Editing a minibinder against an IrrE N-terminal-like protein

The target was an IrrE N-terminal-like domain-containing protein from Candidatus Nanosynbacter sp., possibly just one domain of the full protein. Its site was mostly helical, with some loops, and mixed aromatic and aliphatic side chains with many acidic ones.

Target sequence: MNNEILKNEDLSSQEDKFGLDFWEKNKEEIKDVVRPFVEKFKNSDHDKIISRFYKYEDFKPAGNALYSRLSEVLDIDPEMKYETSFEEKPKSFYKHSNNSIVIRTGIGDSRLGKKELACKIFGIIAHEMFHAYQHKVSNSDMERSELYSYEFNNYKSTETHCANDYASQFVEMEAMFFGFNISEMILDEIGERE

The starting minibinder had 91 residues: SRERRYRILQNMLERVMEEFREAKREFKEKAKEAKETPDPEEKKRLMREAAFFKRYLRFLKRFIRQLLKLLEKFGGNPEDIKELFEEVEKF

The predicted pose of the binder on its target:
């Protein structure tokens, strides 16, 4: 066997750690992580997980548990906090400089039903946590390290670029896809019993 | 809810396909300019940019394949999915 062929196989194996490939390999384990939260809130006779615009106390335990399990699966430990906003649709974000996450809700969230709120909030948590994973990878020798480092060093924020430029960055598309998959698992677990 | 999730997937696919088509144009332009440029330093720079877009297109292809698989599961039109799949695989 040619040593260069073996090296290429090793690089391909490292590639399985990236966004889409990572999700395919780990989705069942991640699904098991979210299932207890879904069961707890799915069996509620009242919409206990609906975040009121100014109060998150019913939501935080579930969000923190998801954070804890995703931290284990992704092997990351970003600081995460919740903020309320008077804006209709405030933006949540991951901050690369200090490896932290801010989860924001606004006036529009008080009008969401249980399913919609769960999908939104948990999907956003997953999205921002995936950026923490990408940050970790950017500081490694994995295949995607160069791509993630380039994009983070040339990041197109919504403060300096239009929404399409922001959303078309590879790191954002991967994070959106990861968040969507988490939202889908939560929706399937909640909605299948209605 | 299923209809809403389907629309989210469609919107994401539209954005990723738009990015794929733009990246394909950029790759072709940089590759062509690199072949036609006589200055060694400029040629080297253009070759690096073309290589970046080639790798980017590889990642976008995988992304699009996953989106198309999900759209099929959510009842997407098989002919539309086949056409987009063939567009992506040609490059």

Every structure and every change in binding described here was computed, not measured. Each trial edited the best design so far, initially the starting binder, which could not be placed on the target with confidence.

Trial 1. R4Q+R5Y+V16A+E18R was predicted to make the binder hold the target more loosely. All the edits sat in the binder's first helix, where they removed two arginines, shrank a valine and reversed a negative charge. Neither version had a reliable pose, so contacts could not explain the decline. The edits were dropped.

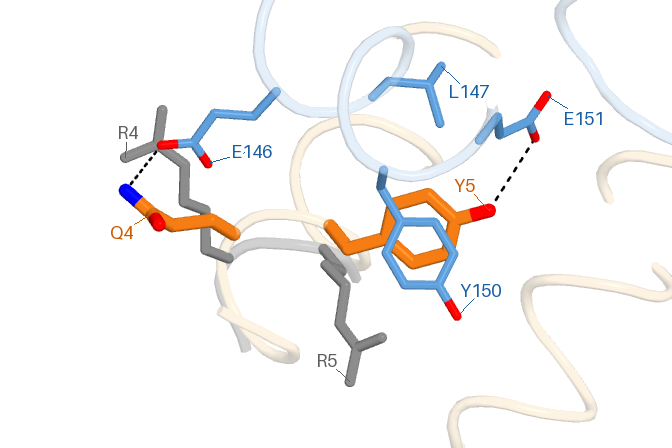
R5Y and R4Q near target E146, L147, Y150 and E151, with the old binder laid onto the new pose, old side chains in gray, new ones in orange and target residues in blue. Each close-up shows one of several predicted models, with close polar atoms joined by dashes; the text goes by what most predictions agree on, which may be fewer bonds.

Trial 2. The V16L+R58W+Q66K+F74H variant was expected to bind less tightly than the best design so far. It enlarged a hydrophobic residue in the first helix, while the second traded arginine for tryptophan and gained a lysine and a histidine. Its placement stayed uncertain, and it was set aside.

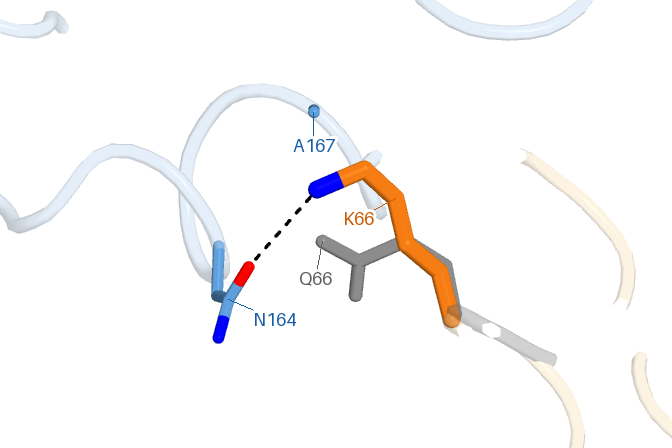
Q66K near target N164 and A167, with the old binder laid onto the new pose.

Trial 3. When R5Y+L9W+M12L was introduced, predicted binding weakened. These positions lay along one face of the first helix. Large aromatic rings can bury plenty of surface, but adding them here yielded no dependable interface, and the starting design stayed.

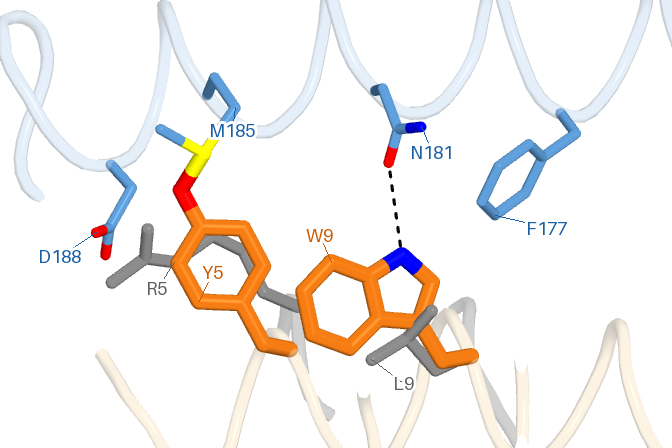
R5Y and L9W near target F177, N181, M185 and D188, with the old binder overlaid on the new pose.

Trial 4. For this binder, F52V+F63L+L67V hindered modelled binding. Each edit made a hydrophobic side chain in the second helix smaller, and valine is also a poorer helix former than leucine. Lost packing or helix stability might have mattered, though there was no trustworthy pose to check. None was kept.

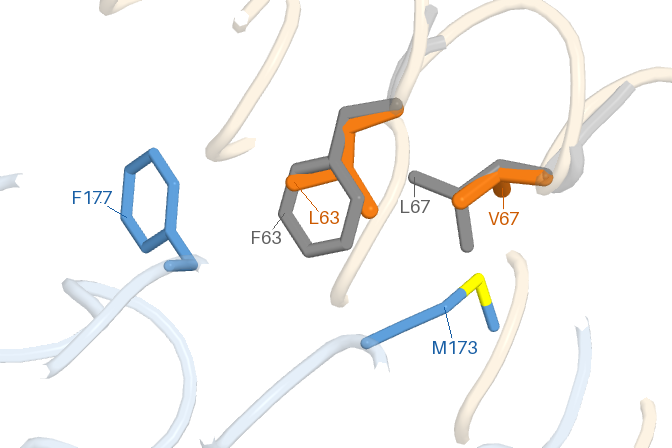
F63L and L67V near target M173 and F177, with the old binder laid onto the new pose.

Trial 5. With L9Y+R62W+Q66Y+L70M in place, the binder underperformed the best design so far in the prediction. Both helices gained aromatic bulk, and the second lost a positive charge. The binder still found no convincing position on the target, so the edits were discarded.

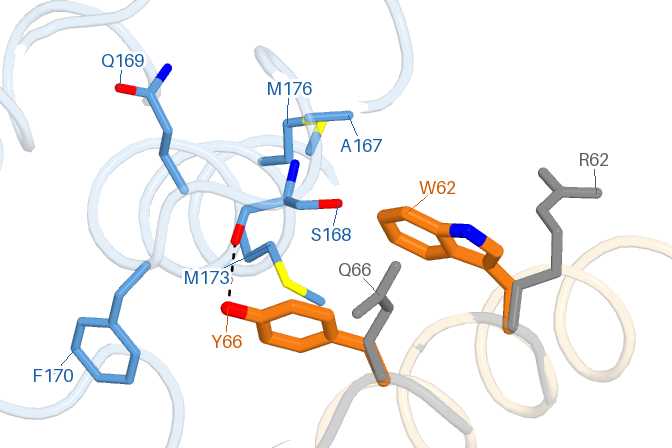
R62W and Q66Y near target A167, S168, F170 and M173, with the old binder overlaid on the new pose.

Trial 6. F59Y+L60I+F63M+F74S gave a binder computed to grip the target more loosely. In the second helix, one phenylalanine gained a hydroxyl, two others lost their rings, and a leucine became beta-branched. The pose was too uncertain to supply a reason, and the starting design remained.

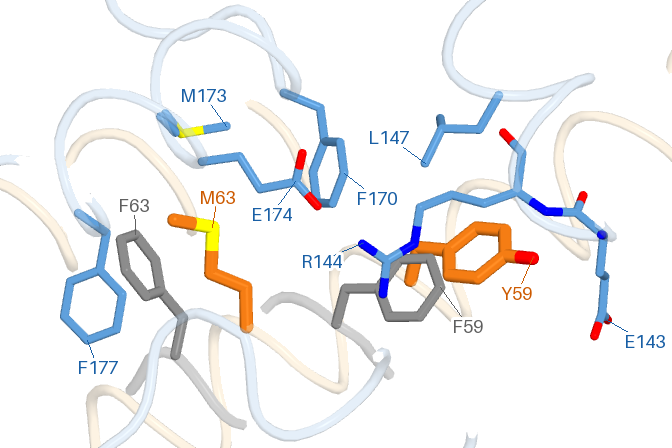
F59Y and F63M near target L147, F170, M173 and F177.

Trial 7. The R5Y+Y56H+R62W variant was expected to bind less tightly than the best design so far, and was not kept. Each helix exchanged an arginine for an aromatic residue, and Y56 became a smaller, more polar ring. Losing positive charge could be costly against an acidic site, but no reliable contacts supported that guess.

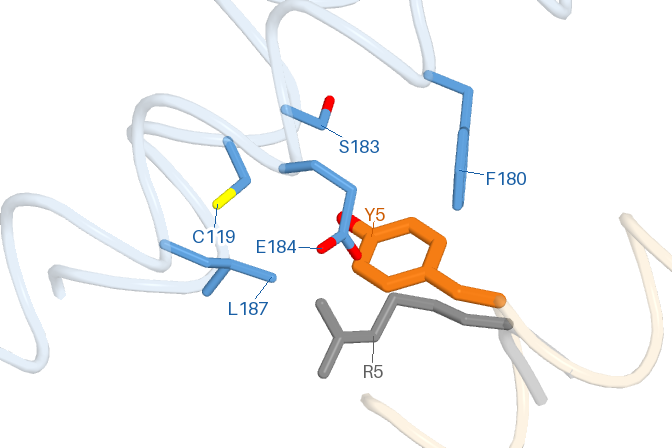
R5Y near target F180, S183, E184 and L187, with the old binder laid onto the new pose.

Trial 8. Introducing L9I+V16F+F59H+Q66N weakened predicted binding. The first helix gained a bulky ring, while the second received a polar histidine and a shorter amide. The binding arrangement remained unresolved, leaving the cause unclear, and the set was dropped.

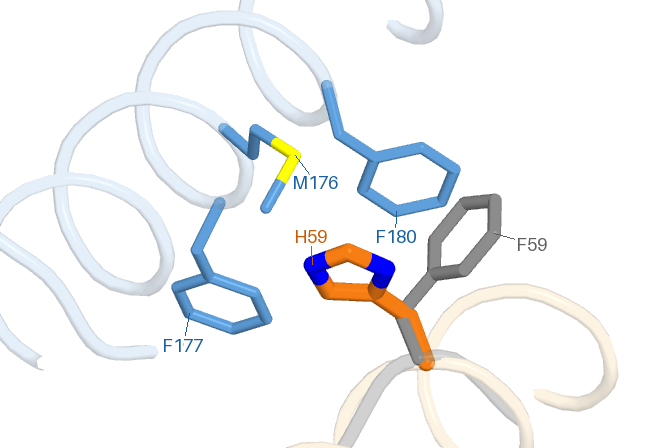
F59H near target M176, F177 and F180, with the old binder overlaid on the new pose.

Trial 9. For this binder, R15M+F63H+Q66L hindered computed binding. It removed a charge from the first helix and, in the second, made position 63 more polar and position 66 greasier. Again there was no credible interface to inspect, and the edits went no further.

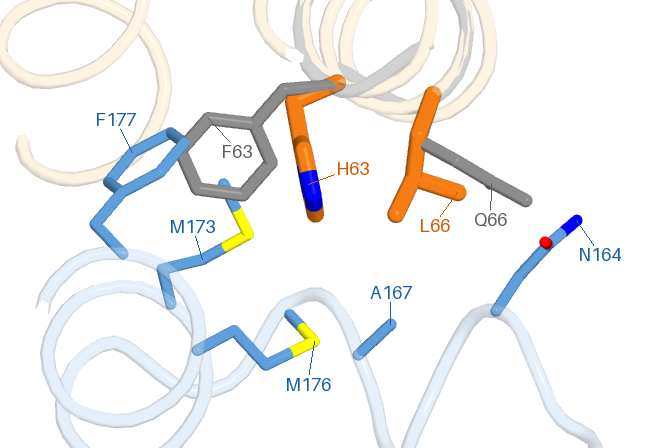
F63H and Q66L near target A167, M173, M176 and F177, with the old binder laid onto the new pose.

Trial 10. With Y56L+R58H+R62F+Q66P in place, the binder was predicted to underperform the best design so far. The second helix lost two arginines and gained a proline, which cannot donate the backbone hydrogen bond a helix needs. That may have hurt, though the uncertain pose could not confirm it. The starting design stayed.

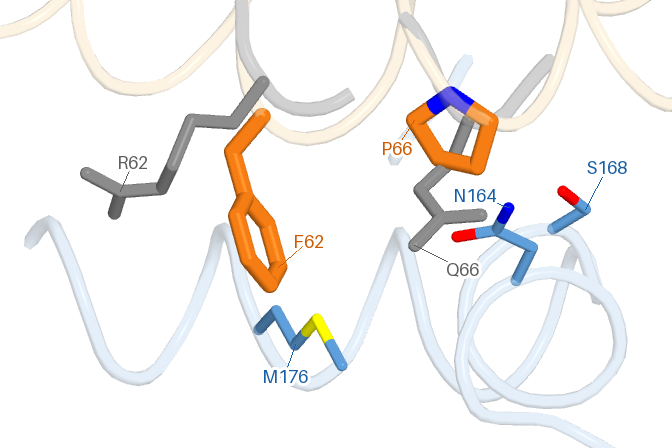
Q66P and R62F near target N164, S168 and M176, with the old binder overlaid on the new pose.

Trial 11. V16A+E19Q+F74M produced a binder predicted to hold the target far more tightly, and it became the best design so far. A credible pose now emerged. In the first helix, Q19 packed against target S168 and M173, while A16 just grazed M173. In the second, M74 made no lasting contact with the target. Removing a negative charge may have eased the approach to an acidic surface, and alanine may have left room for the helix to settle. No edit could take sole credit, however, and V16A had also been part of the weaker variant in trial 1.

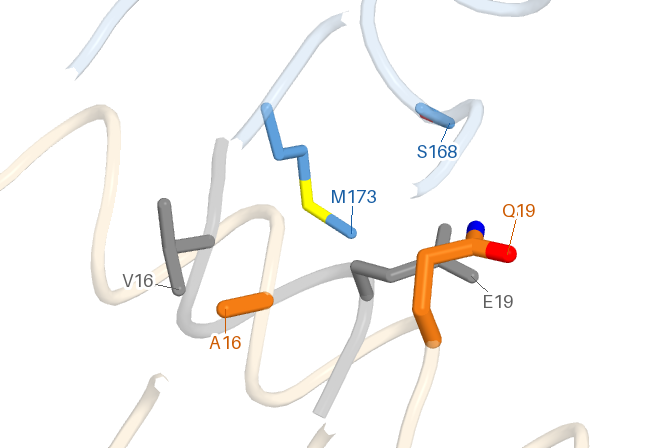
E19Q and V16A beside target S168 and M173.

Trial 12. The R55I+R58S+Q66W variant was expected to bind far less tightly than the best design so far, and was discarded. In the second helix, R55 had formed a salt bridge with target E146, which isoleucine could only brush. R58 had lightly touched target E9 and E143, and serine made no sustained contact. Q66 had packed on target G19 and F177 and hydrogen-bonded to the backbone of L20. Tryptophan lost that bond but spread onto target F18, L20 and W23. Meanwhile, binder R15 and Q19 both lost their packing against target M173. The extra aromatic contact apparently could not offset the lost polar interactions and first-helix packing.

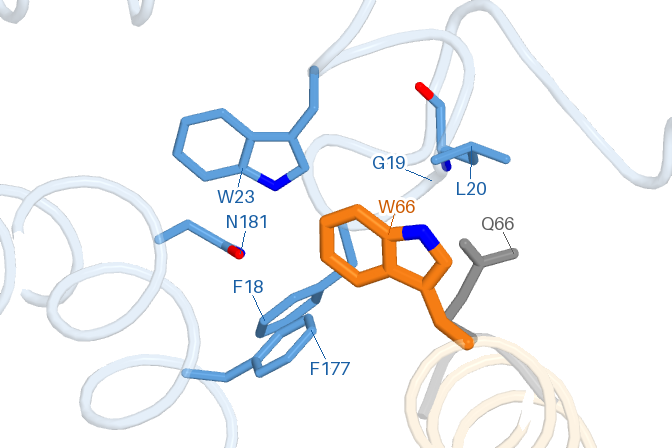
Q66W among target F18, G19, L20, W23 and F177.

Trial 13. When M12L+F59A+Q66N+L67I was introduced, predicted binding improved, and all the edits were carried forward. In the first helix, M12 had lain against target M176, F177 and F180, whereas leucine met M173 and F177. In the second, F59 had touched target E143, R144, L147 and F170, and alanine kept only F170. N66 still packed on target G19 and F177, without the backbone hydrogen bond, and I67 preserved the contact with F177.

Elsewhere, binder R5 gained a hydrogen bond to the backbone of target F180, and R15 gained one to target S168. Binder R62 gave up a salt bridge with target E143 but escaped the like charge of R144, although binder K73 came close to target K27. Trimming side chains may have let the helices seat better. That remained an inference about the whole set, since M12L and Q66N had each appeared in a weaker variant before.

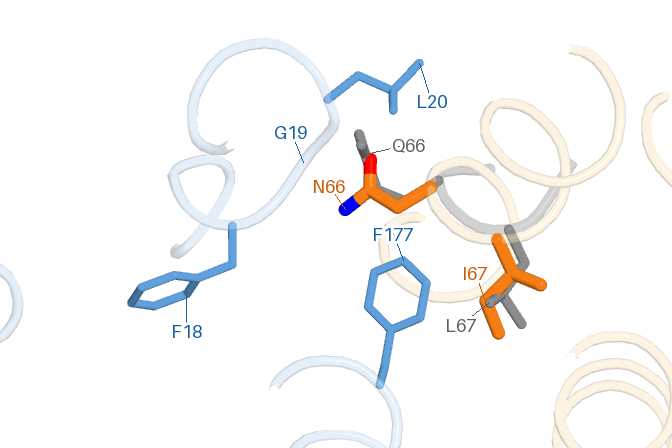
Q66N and L67I beside target F18, G19, L20 and F177.

Trial 14. For this binder, L12G+R58E+R62Y greatly hindered modelled binding. Glycine erased the packing of L12 on target M173 and F177. R58 had formed a salt bridge with target D10, and glutamate, sharing the aspartate's charge, made no lasting contact. R62 had paired with target D16 and hydrogen-bonded to the backbone of L11. Tyrosine instead packed on target E15 and D16 and bonded to the backbone of E15. The pose shifted, and the hydrogen bonds from binder R5 and R15 disappeared. Losing hydrophobic and charged anchors together probably unseated the binder. The edits were dropped.

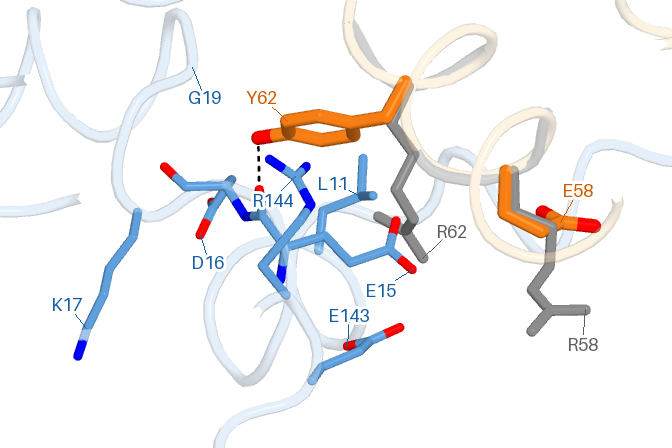
R62Y and R58E near target L11, E15, D16 and E143.

Trial 15. With Y56H+L60E+F63Y in place, the binder fell far below the best design so far in predicted binding, and none of these second-helix edits was kept. Y56 had covered target L147 and F170, but histidine reached only L147. E60 still touched target F170, putting a charge where leucine had offered a nonpolar surface. Y63 retained the packing of F63 on target F170, M173, E174 and F177 and added a hydrogen bond to the backbone of M173. Binder N66 also gained a backbone hydrogen bond, but L12 lost target M173, and both M74's packing and R5's hydrogen bond at target F180 vanished. Burying polar groups on this hydrophobic patch likely cost more than the new bonds returned.

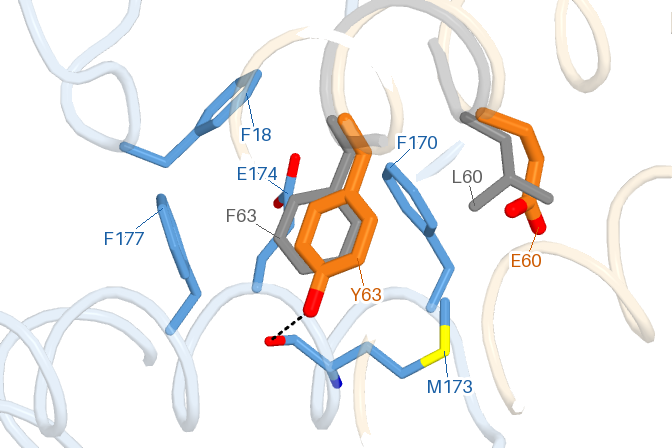
F63Y and L60E beside target F170, M173, E174 and F177.

Trial 16. Q19L+R62Q+K73Q was computed to bind about as tightly as the best design so far, which stayed in place. Q19 had packed on target S168 and M173, and leucine met F170 and M173. Q62 merely rested against target D16, giving up arginine's salt bridge and backbone hydrogen bond. Q73 packed on target L20, shedding both lysine's salt bridge with E24 and its unfavorable approach to K27. Binder Y56 gained packing on target Y150 and E151, plus a hydrogen bond to E151. Gains and losses seemed to cancel.

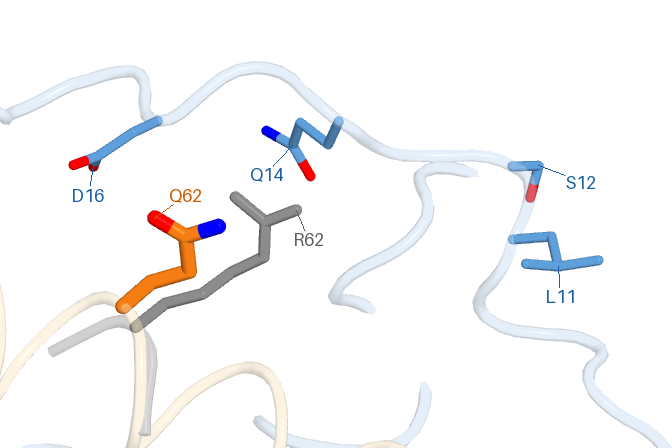
R62Q near target L11, S12, Q14 and D16.

The best design overall came from trial 13 and carried M12L+V16A+E19Q+F59A+Q66N+L67I+F74M. It had a confidently modelled interface and was predicted to bind far better than the start.

Final sequence: SRERRYRILQNLLERAMEQFREAKREFKEKAKEAKETPDPEEKKRLMREAAFFKRYLRALKRFIRNILKLLEKMGGNPEDIKELFEEVEKF

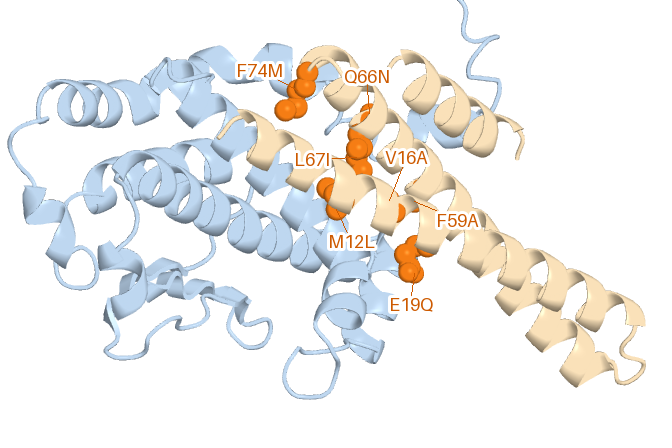
The whole final complex, with the target in pale blue, the binder in pale orange and side chains that differ from the start as orange spheres.

The predictions favored a binder that covered target L147, F170, M173, F177 and F180 with nonpolar side chains. Aliphatic residues served at binder positions 8, 9, 12, 60, 67, 70 and 74, aromatics at 52, 56 and 63, and small alanines at 16 and 59. Neutral residues suited position 19, and a short amide fitted at 66. Around this core, binder R4, R5, R55 and R58 paired with target E116, E184, E146 and D10, respectively, while R15 hydrogen-bonded to target S168. The salt bridges from binder R62 and K73 looked more negotiable, at least alongside Q19L.

Because edits always came in groups, the warnings apply to combinations. The predictions disfavored sets that put polar or charged groups against target F170, removed the side chain at binder position 12, stripped or reversed the positive charges at 55 and 58, or added a bulky aromatic at 66.